# A minibinder against ribosomal protein bS16

The binder covered a face of bS16, a small ribosomal subunit protein from Actinomycetota, made up of strands, neighbouring loops and the start of a helix. Arginine and lysine side chains lay across this surface, alongside a tyrosine, prolines and a few acidic residues.

Target sequence: MSVKLRLTRVGKTKQPHYRIVAADTRSARDGRFLEIVGNYHPQSEPSALTVDNEKAMKWLKQGALPSDRVKKLLEISGVWAEFTASKKSK

Starting binder, 70 residues: YDYEFFKRLLKLNKKEFKKFYKDFEKKAKKKGLSKAELKDMKIVFEDARDTAEMEGSINDVLSFMKDVGL

Here is the predicted structure of the unmutated complex.
Amino acid sequence: MSVKLRLTRVGKTKQPHYRIVAADTRSARDGRFLEIVGNYHPQSEPSALTVDNEKAMKWLKQGALPSDRVKKLLEISGVWAEFTASKKSK
Amino acid sequence: YDYEFFKRLLKLNKKEFKKFYKDFEKKAKKKGLSKAELKDMKIVFEDARDTAEMEGSINDVLSFMKDVGL
């Protein structure tokens, strides 16, 4: 399975925001994704980040690889720490 | 600047990409991109480099370029 957690850019020029998505690298035609796992609004005041912990954990446990930017966002949300802890209990 | 250009660009090694991005950022500033737009540019390019095998990542870069007029 070749799934990555990446940012897809949405919104208009003046108010861009991002969705954190799980996408299959082998069948990601025309930018399709499997599931939205979060939202990120870097330009809002304050910056807004929402992560669906259950969905993000599901994909991470299945071996999905986050981009560096997504990993940083998951660290901020606390999901990365939760994932790392779950791997140590193995 | 087209799809094939960015497809190759995003797959450059770190040293070569850093050189390009530095020069590209200077051009963007000269063209008048705001601090917010430059921050957006960094997010788009950084994320796309990690996922450059995906058409969606390359298309996101192209969409950004169109949006800001580069």
């Amino acid at each position: 399975m070749s799934v990555k957690l990446r940012l897809t850019r949405v919104g208009k020029t003046k108010q861009p925001h991002y969705r954190i998505v799980a996408a299959d690298t082998r069948s990601a035609r025309d930018g399709r994704f499997l599931e939205i796992v979060g939202n990120y609004h870097p330009q809002s005041e304050p910056s807004a980040l929402t992560v669906d912990n259950e969905k993000a954990m599901k994909w991470l446990k299945q071996g999905a690889l986050p981009s560096d930017r997504v990993k940083k966002l998951l660290e901020i949300s606390g999901v990365w720490a939760e994932f790392t802890a779950s791997k140590k209990s193995k | 600047y087209d799809y094939e250009f960015f497809k190759r660009l995003l797959k450059l090694n770190k040293k070569e990409f850093k050189k390009f991005y530095k020069d590209f950022e200077k051009k963007a500033k000269k063209k008048g991109l705001s601090k917010a737009e430059l921050k957006d540019m960094k997010i788009v390019f950084e994320d796309a480099r990690d996922t450059a095998e995906m058409e969606g990542s390359i298309n996101d870069v192209l969409s950004f370029m169109k949006d800001v007029g580069l």

All structures and binding changes here came from a computational model, and none was observed in an experiment. Each variant was built on the working design, the best one up to that point, and compared with it. Edits always refer to binder residues.

## Helix 3 and the target's strands

Engineered into the starting design, A36Q, D40F, V44Q and D50K, all in helix 3, greatly loosened predicted binding. No reliable complex emerged. Binder D40 had formed a salt bridge with target R9 and hydrogen bonded to target Y18, and a phenylalanine side chain can do neither. A36 had bonded to target Q43 through its backbone, V44 had rested on target Y18, and D50 had met target K4, S67 and D68. Any of these sites could have contributed to the loss.

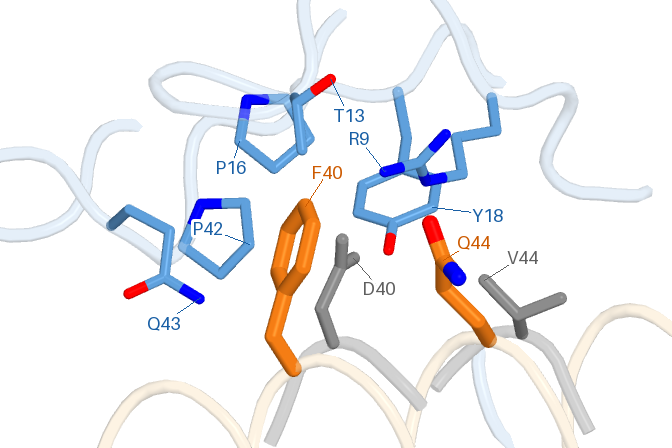
D40F and V44Q laid onto the earlier pose near target R9, Y18 and P42, with old side chains gray, new ones orange and target residues blue. Each close-up shows one of several predicted models, with close polar atoms joined by dashes; the text counts only contacts that most of the models share.

The variant with K39E in helix 3 and D60E in helix 4 was predicted to bind about the same, and was not kept. Binder K39 had hydrogen bonded to the backbone of target P42, whereas E39 only grazed target Q43. E60 gave up the aspartate's salt bridge to target R6, but kept its bond to the target R9 backbone and leaned on target T8. Those lost interactions may have been dispensable, or offset by a new contact between binder T51 and target R6.

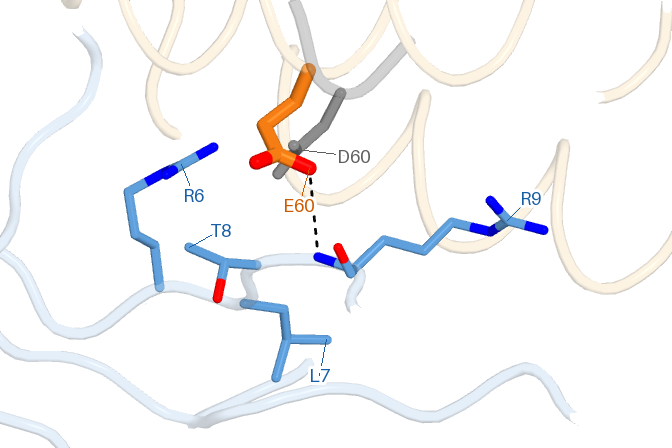
D60E beside target R6, T8 and R9.

## Both ends of helix 3 and the turn beyond

With A36I and R49H in helix 3, M54S in the following loop and E55P at the start of helix 4, the modelled complex was tighter than the working design's. I36 kept the backbone bond to target Q43 and added side-chain contact with target P16 and Q43. S54 traded methionine's packing against target K4, A23 and T25 for a hydrogen bond to target R6. Position 49 made no lasting contact in either form.

Binder E55 had sat near the like-charged target D30, while P55 nestled against target T25, A28 and R29. Relief of that repulsion may have helped, as may proline's suitability for a helix's first turn. Elsewhere, binder K14 gained a salt bridge to target D68. No edit could be credited alone, and all four entered the working design.

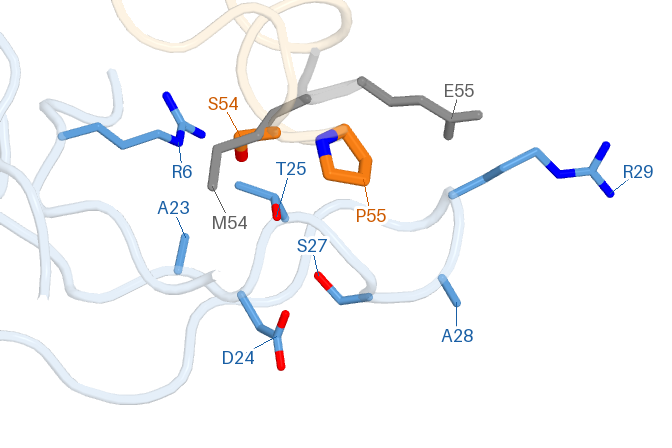
E55P and M54S near target R6, T25, A28 and R29.

Adding K14R in helix 2, with I36V and E37R in helix 3, sharply weakened predicted binding. The model could not place the binder with confidence. Arginine could in principle have kept binder K14's salt bridge, but valine offered less bulk against target P16 and Q43. E37 had only brushed target T13, so its reversal may have mattered by bringing positive charge toward a basic surface.

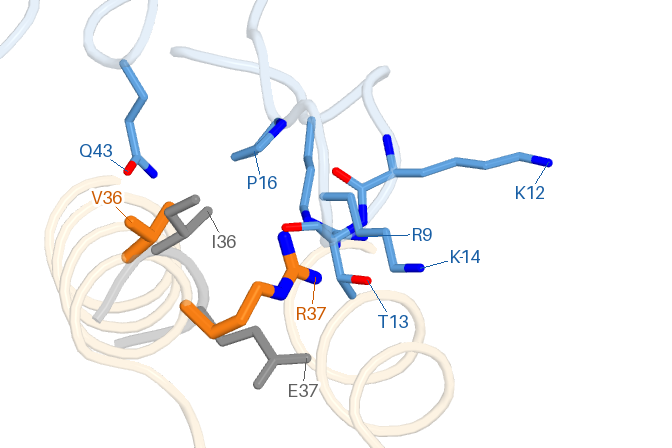
I36V and E37R laid onto the earlier pose near target T13, P16 and Q43.

The variant combining D50N in helix 3, T51V in the loop, and S63A and D67R in helix 4 was computed to bind far worse. Its docking was uncertain. Binder D67 had paired with target R9, which an arginine would be expected to repel. D50 had bonded to the backbone of target D68, T51 had lain against target R6 and S67, and S63 had hardly reached target R9. The charge reversal was a plausible cause, though it was not isolated.

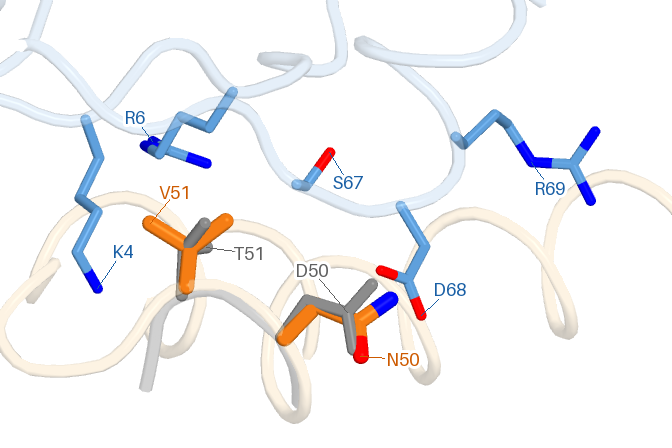
T51V and D50N laid onto the earlier pose near target K4, R6, S67 and D68.

## The middle of helix 3

The predicted complex with E37K, D40W and D47A in helix 3, plus E53F in the loop, was much weaker than the working design's. No trustworthy arrangement was found. Tryptophan removed binder D40's charge beside target R9, and alanine removed the carboxylate with which D47 could bond to target S67 and the L7 backbone. E53 had touched target T25. Together the edits stripped four acids from a binder facing a positive surface, a likely reason for the drop.

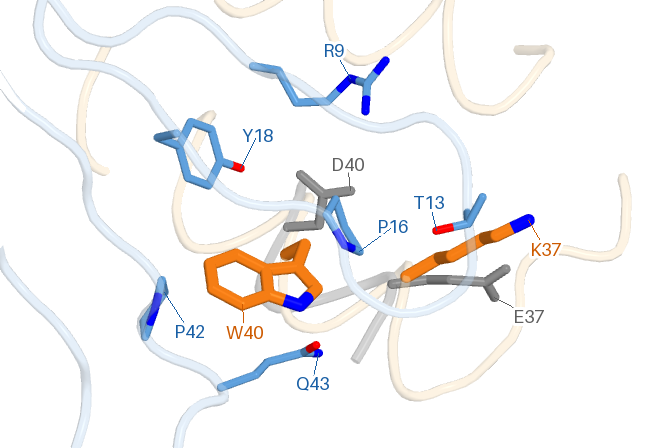
D40W and E37K near target R9, T13, P16 and Y18.

D40E and D50H in helix 3, together with S57N in helix 4, greatly loosened modelled binding. The binding mode was left unresolved. Glutamate kept the charge at position 40 but lengthened the side chain, perhaps spoiling the fit between target R9 and Y18. Histidine put a ring where binder D50 had met target S67 and D68, and asparagine enlarged a serine that had skimmed target R6.

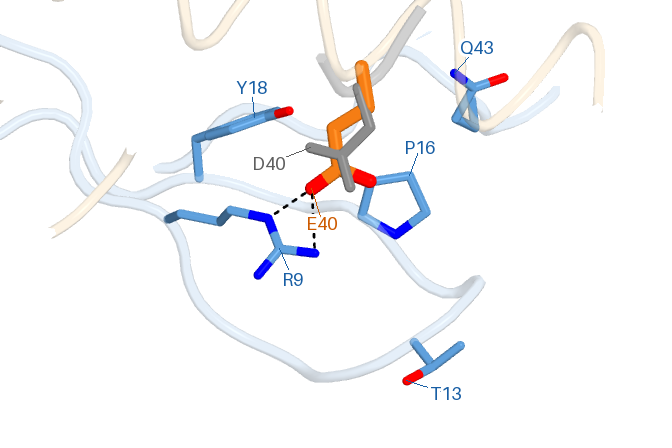
D40E beside target R9, P16 and Y18.

The variant with I43E and V44Q in helix 3 and G56L in helix 4 was also expected to bind far worse. It gave no dependable structure of the complex. Binder I43 had lain among target Y18, P42 and R69, and V44 by now rested against target R9, so polar replacements probably cost nonpolar packing. G56 had bonded to target R6 through its backbone, an approach that leucine might have obstructed.

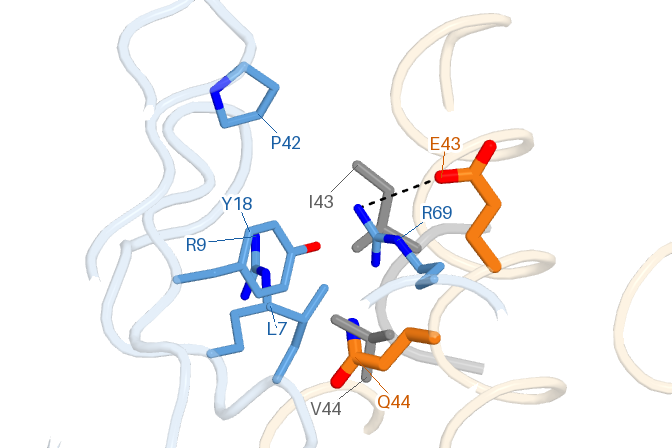
I43E and V44Q near target R9, Y18, P42 and R69.

## The rim of the interface and the outer helices

With I36L and K39R in helix 3 and N59P in helix 4, the computed complex was less tight than the working design's. L36 held on to target Q43 but lost target P16. R39 moved from target Q43 to P42, bonding to its backbone. P59 lost asparagine's hydrogen bond to the target R29 backbone, and binder P55 came away from target T25 and A28. A proline this far into the helix may have distorted it.

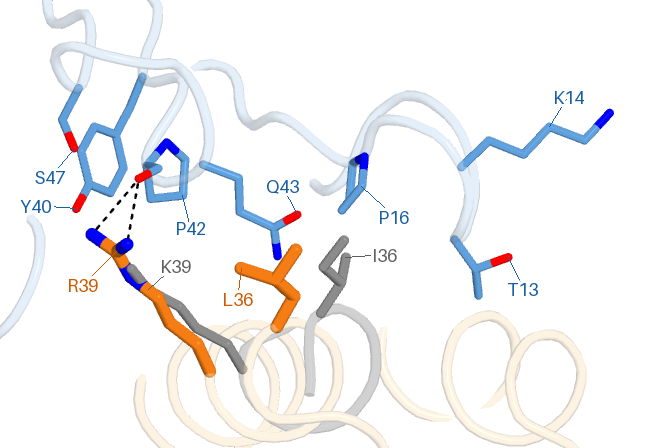
I36L and K39R near target P16, P42 and Q43.

Introducing F24L in helix 2, E53D in the loop and N59L in helix 4 tightened predicted binding. D53 stayed against target T25 and formed a salt bridge with target K4, which the working design's glutamate had lacked. L59 exchanged the bond to target R29 for packing against target D30, so that bond was apparently not essential. Position 24 stayed off the interface. Binder E4 gained a salt bridge to target R29, while binder K14 lost its own to target D68. The new charge pairs may explain the gain, and all three edits were carried forward.

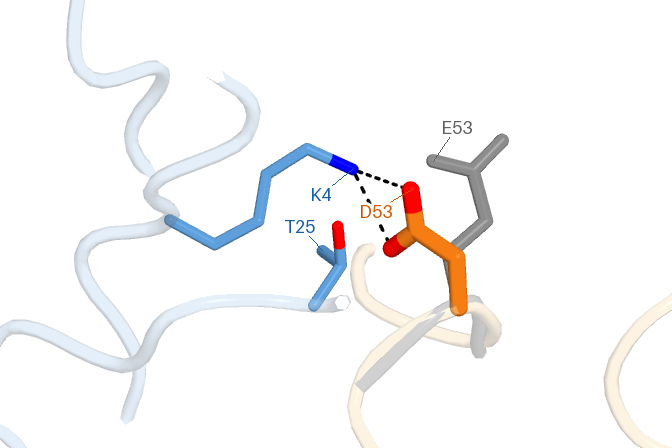
E53D beside target K4 and T25.

The variant with D2H in the N-terminal loop and F5Y in helix 1 was predicted to bind better. Neither position held a contact with the target before or after. Target T13 gained contact with binder D67 and lost it with binder E37, which did little to explain the result. Both edits joined the working design.

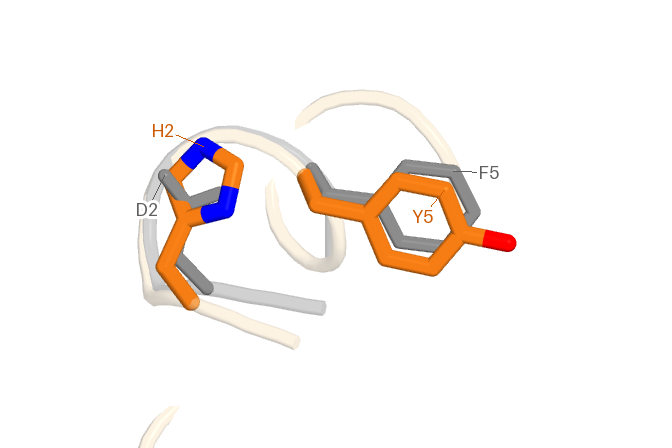
D2H and F5Y, with no target residue close enough to be drawn.

## Around the target's arginines

The modelled complex with E37Y in helix 3 and S57W in helix 4 was far weaker than the working design's. The binder's position could not be pinned down. Binder S57 had hydrogen bonded to target R6, and tryptophan replaced that small hydroxyl with a large ring system, which may not have fitted. Tyrosine removed the acid near target T13.

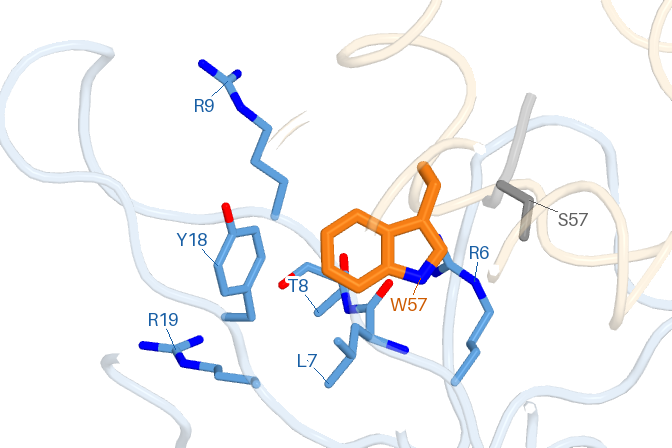
S57W laid onto the earlier pose near target R6, L7, T8 and R9.

D40E and E46V in helix 3, with F64M in helix 4, severely loosened computed binding. No convincing pose remained. Valine could not replace binder E46's salt bridge to target R69, and flexible methionine replaced the ring that F64 had laid against target R9. This second loss involving D40E suggested that length mattered at position 40, although other edits accompanied it both times.

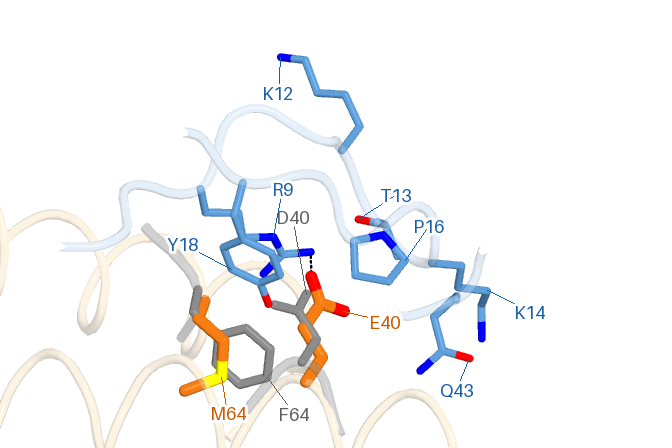
D40E and F64M near target R9, T13 and Y18.

## The N-terminus and the main binding face

The variant with Y1Q at the N-terminus and L9I and K11N in helix 1 was expected to bind better. None of these positions engaged the target steadily in either design, so the contacts offered no explanation. An indirect effect on the binder's fold was possible. All three edits were kept.

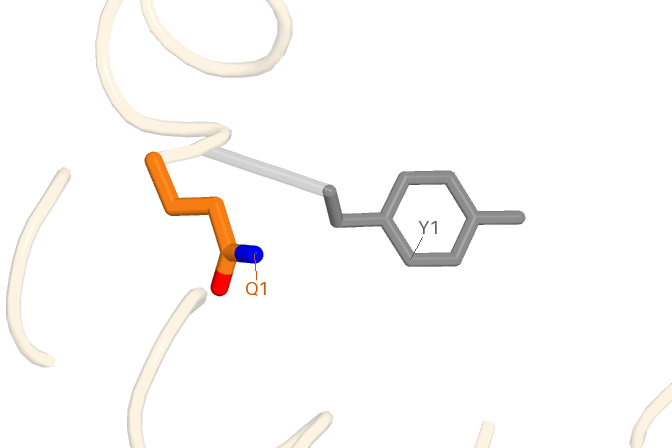
Y1Q, with the old binder laid onto the new pose and no target residue close enough to be drawn.

With I36K and D50S in helix 3 and S54M in the loop, the predicted complex was much less tight than the working design's. K36 lost isoleucine's hold on target P16 and Q43. S50 lost the bond to the target D68 backbone and only grazed target D68 and R69. M54 lay against target L7, T8, R9 and Y18, whereas the serine had been loosely near target R6, A23 and T25. Binder D40 and V44 also stopped packing against target R9. The binder seemed to have shifted, so methionine's new contacts probably reflected a poorer placement.

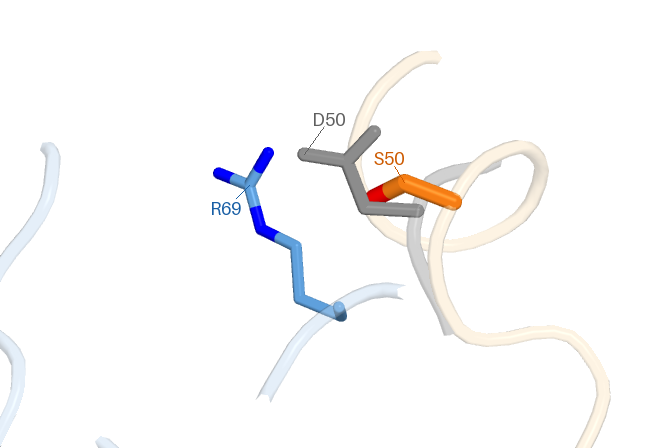
D50S near target R69, with the old binder laid onto the new pose.

Engineered together, E37R, V44P and E46A in helix 3 and D53H in the loop greatly weakened predicted binding. The model settled on no credible complex. The edits removed the acids that had paired with target R69 and K4, and put a positive charge beside target T13. Proline at position 44, where valine had met target R9, probably also disrupted the main binding helix.

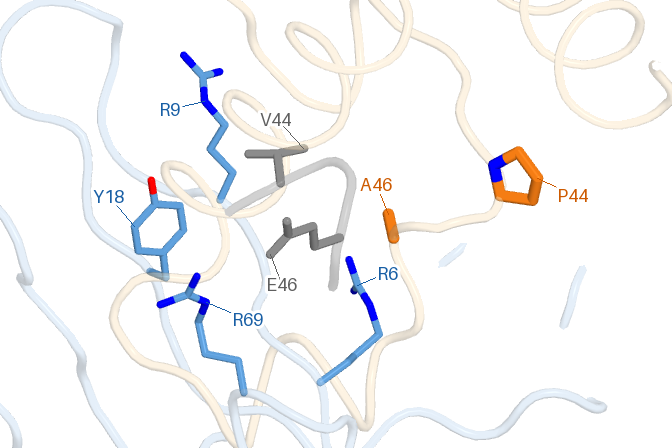
V44P and E46A laid onto the earlier pose near target R9, Y18 and R69.

The variant with K39R in helix 3 and S57V and F64M in helix 4 was computed to bind far worse. Its placement was again unreliable. Binder K39 had rested against target Q43, and arginine there had been compatible with a defined pose earlier. That cast more suspicion on the loss of S57's hydroxyl beside target R6 and F64's ring against target R9.

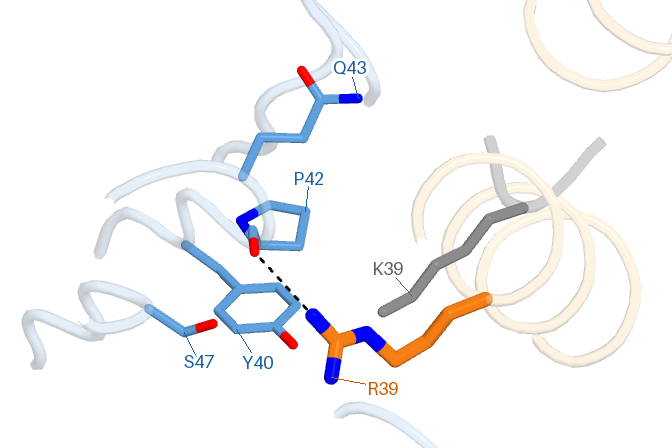
K39R near target P42 and Q43.

## The whole interface

The best design carried Y1Q, D2H, F5Y, L9I, K11N, F24L, A36I, R49H, E53D, M54S, E55P and N59L. It was predicted to bind far better than the start, with a confidently modelled interface.

Final binder: QHYEYFKRILNLNKKEFKKFYKDLEKKAKKKGLSKIELKDMKIVFEDAHDTADSPGSILDVLSFMKDVGL

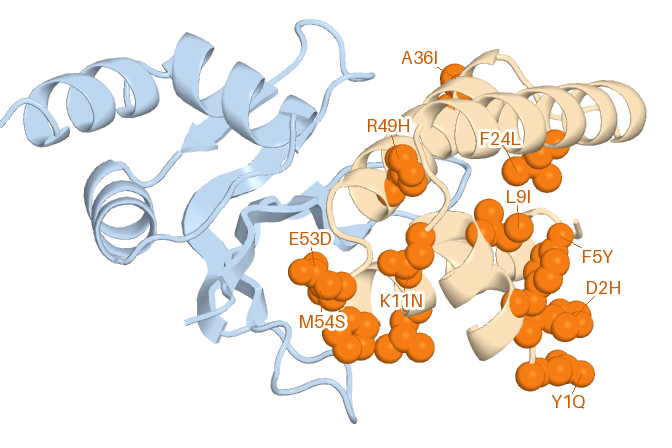
The final complex, with the target pale blue, the binder pale orange and side chains that differ from the start shown as orange spheres.

Because edits came in groups, the preferences at single positions remained inferences. The predictions favored an acidic face on helices 3 and 4 and their connecting loop. Binder D40 and D67 paired with target R9, E46 with target R69, D53 with target K4, and D60 with target R6, although a variant with glutamate at 60 held level. Binder D47 and D50 bonded to the target backbone at L7 and D68. Every variant that replaced D40 or D50 fared far worse, even though D50 sat near a like charge.

Around those acids, the predictions favored nonpolar packing: binder I36 against target P16 and Q43, I43 against target Y18 and P42, V44 and F64 against target R9, P55 against target A28, and L59 against target D30. Near target R6, they favored small residues, binder G56 and S57. They argued against removing or reversing the interface acids, including E37, against added bulk at 40, 56 or 57, against polar side chains at 43 or 44, and against proline within either binding helix past its first turn.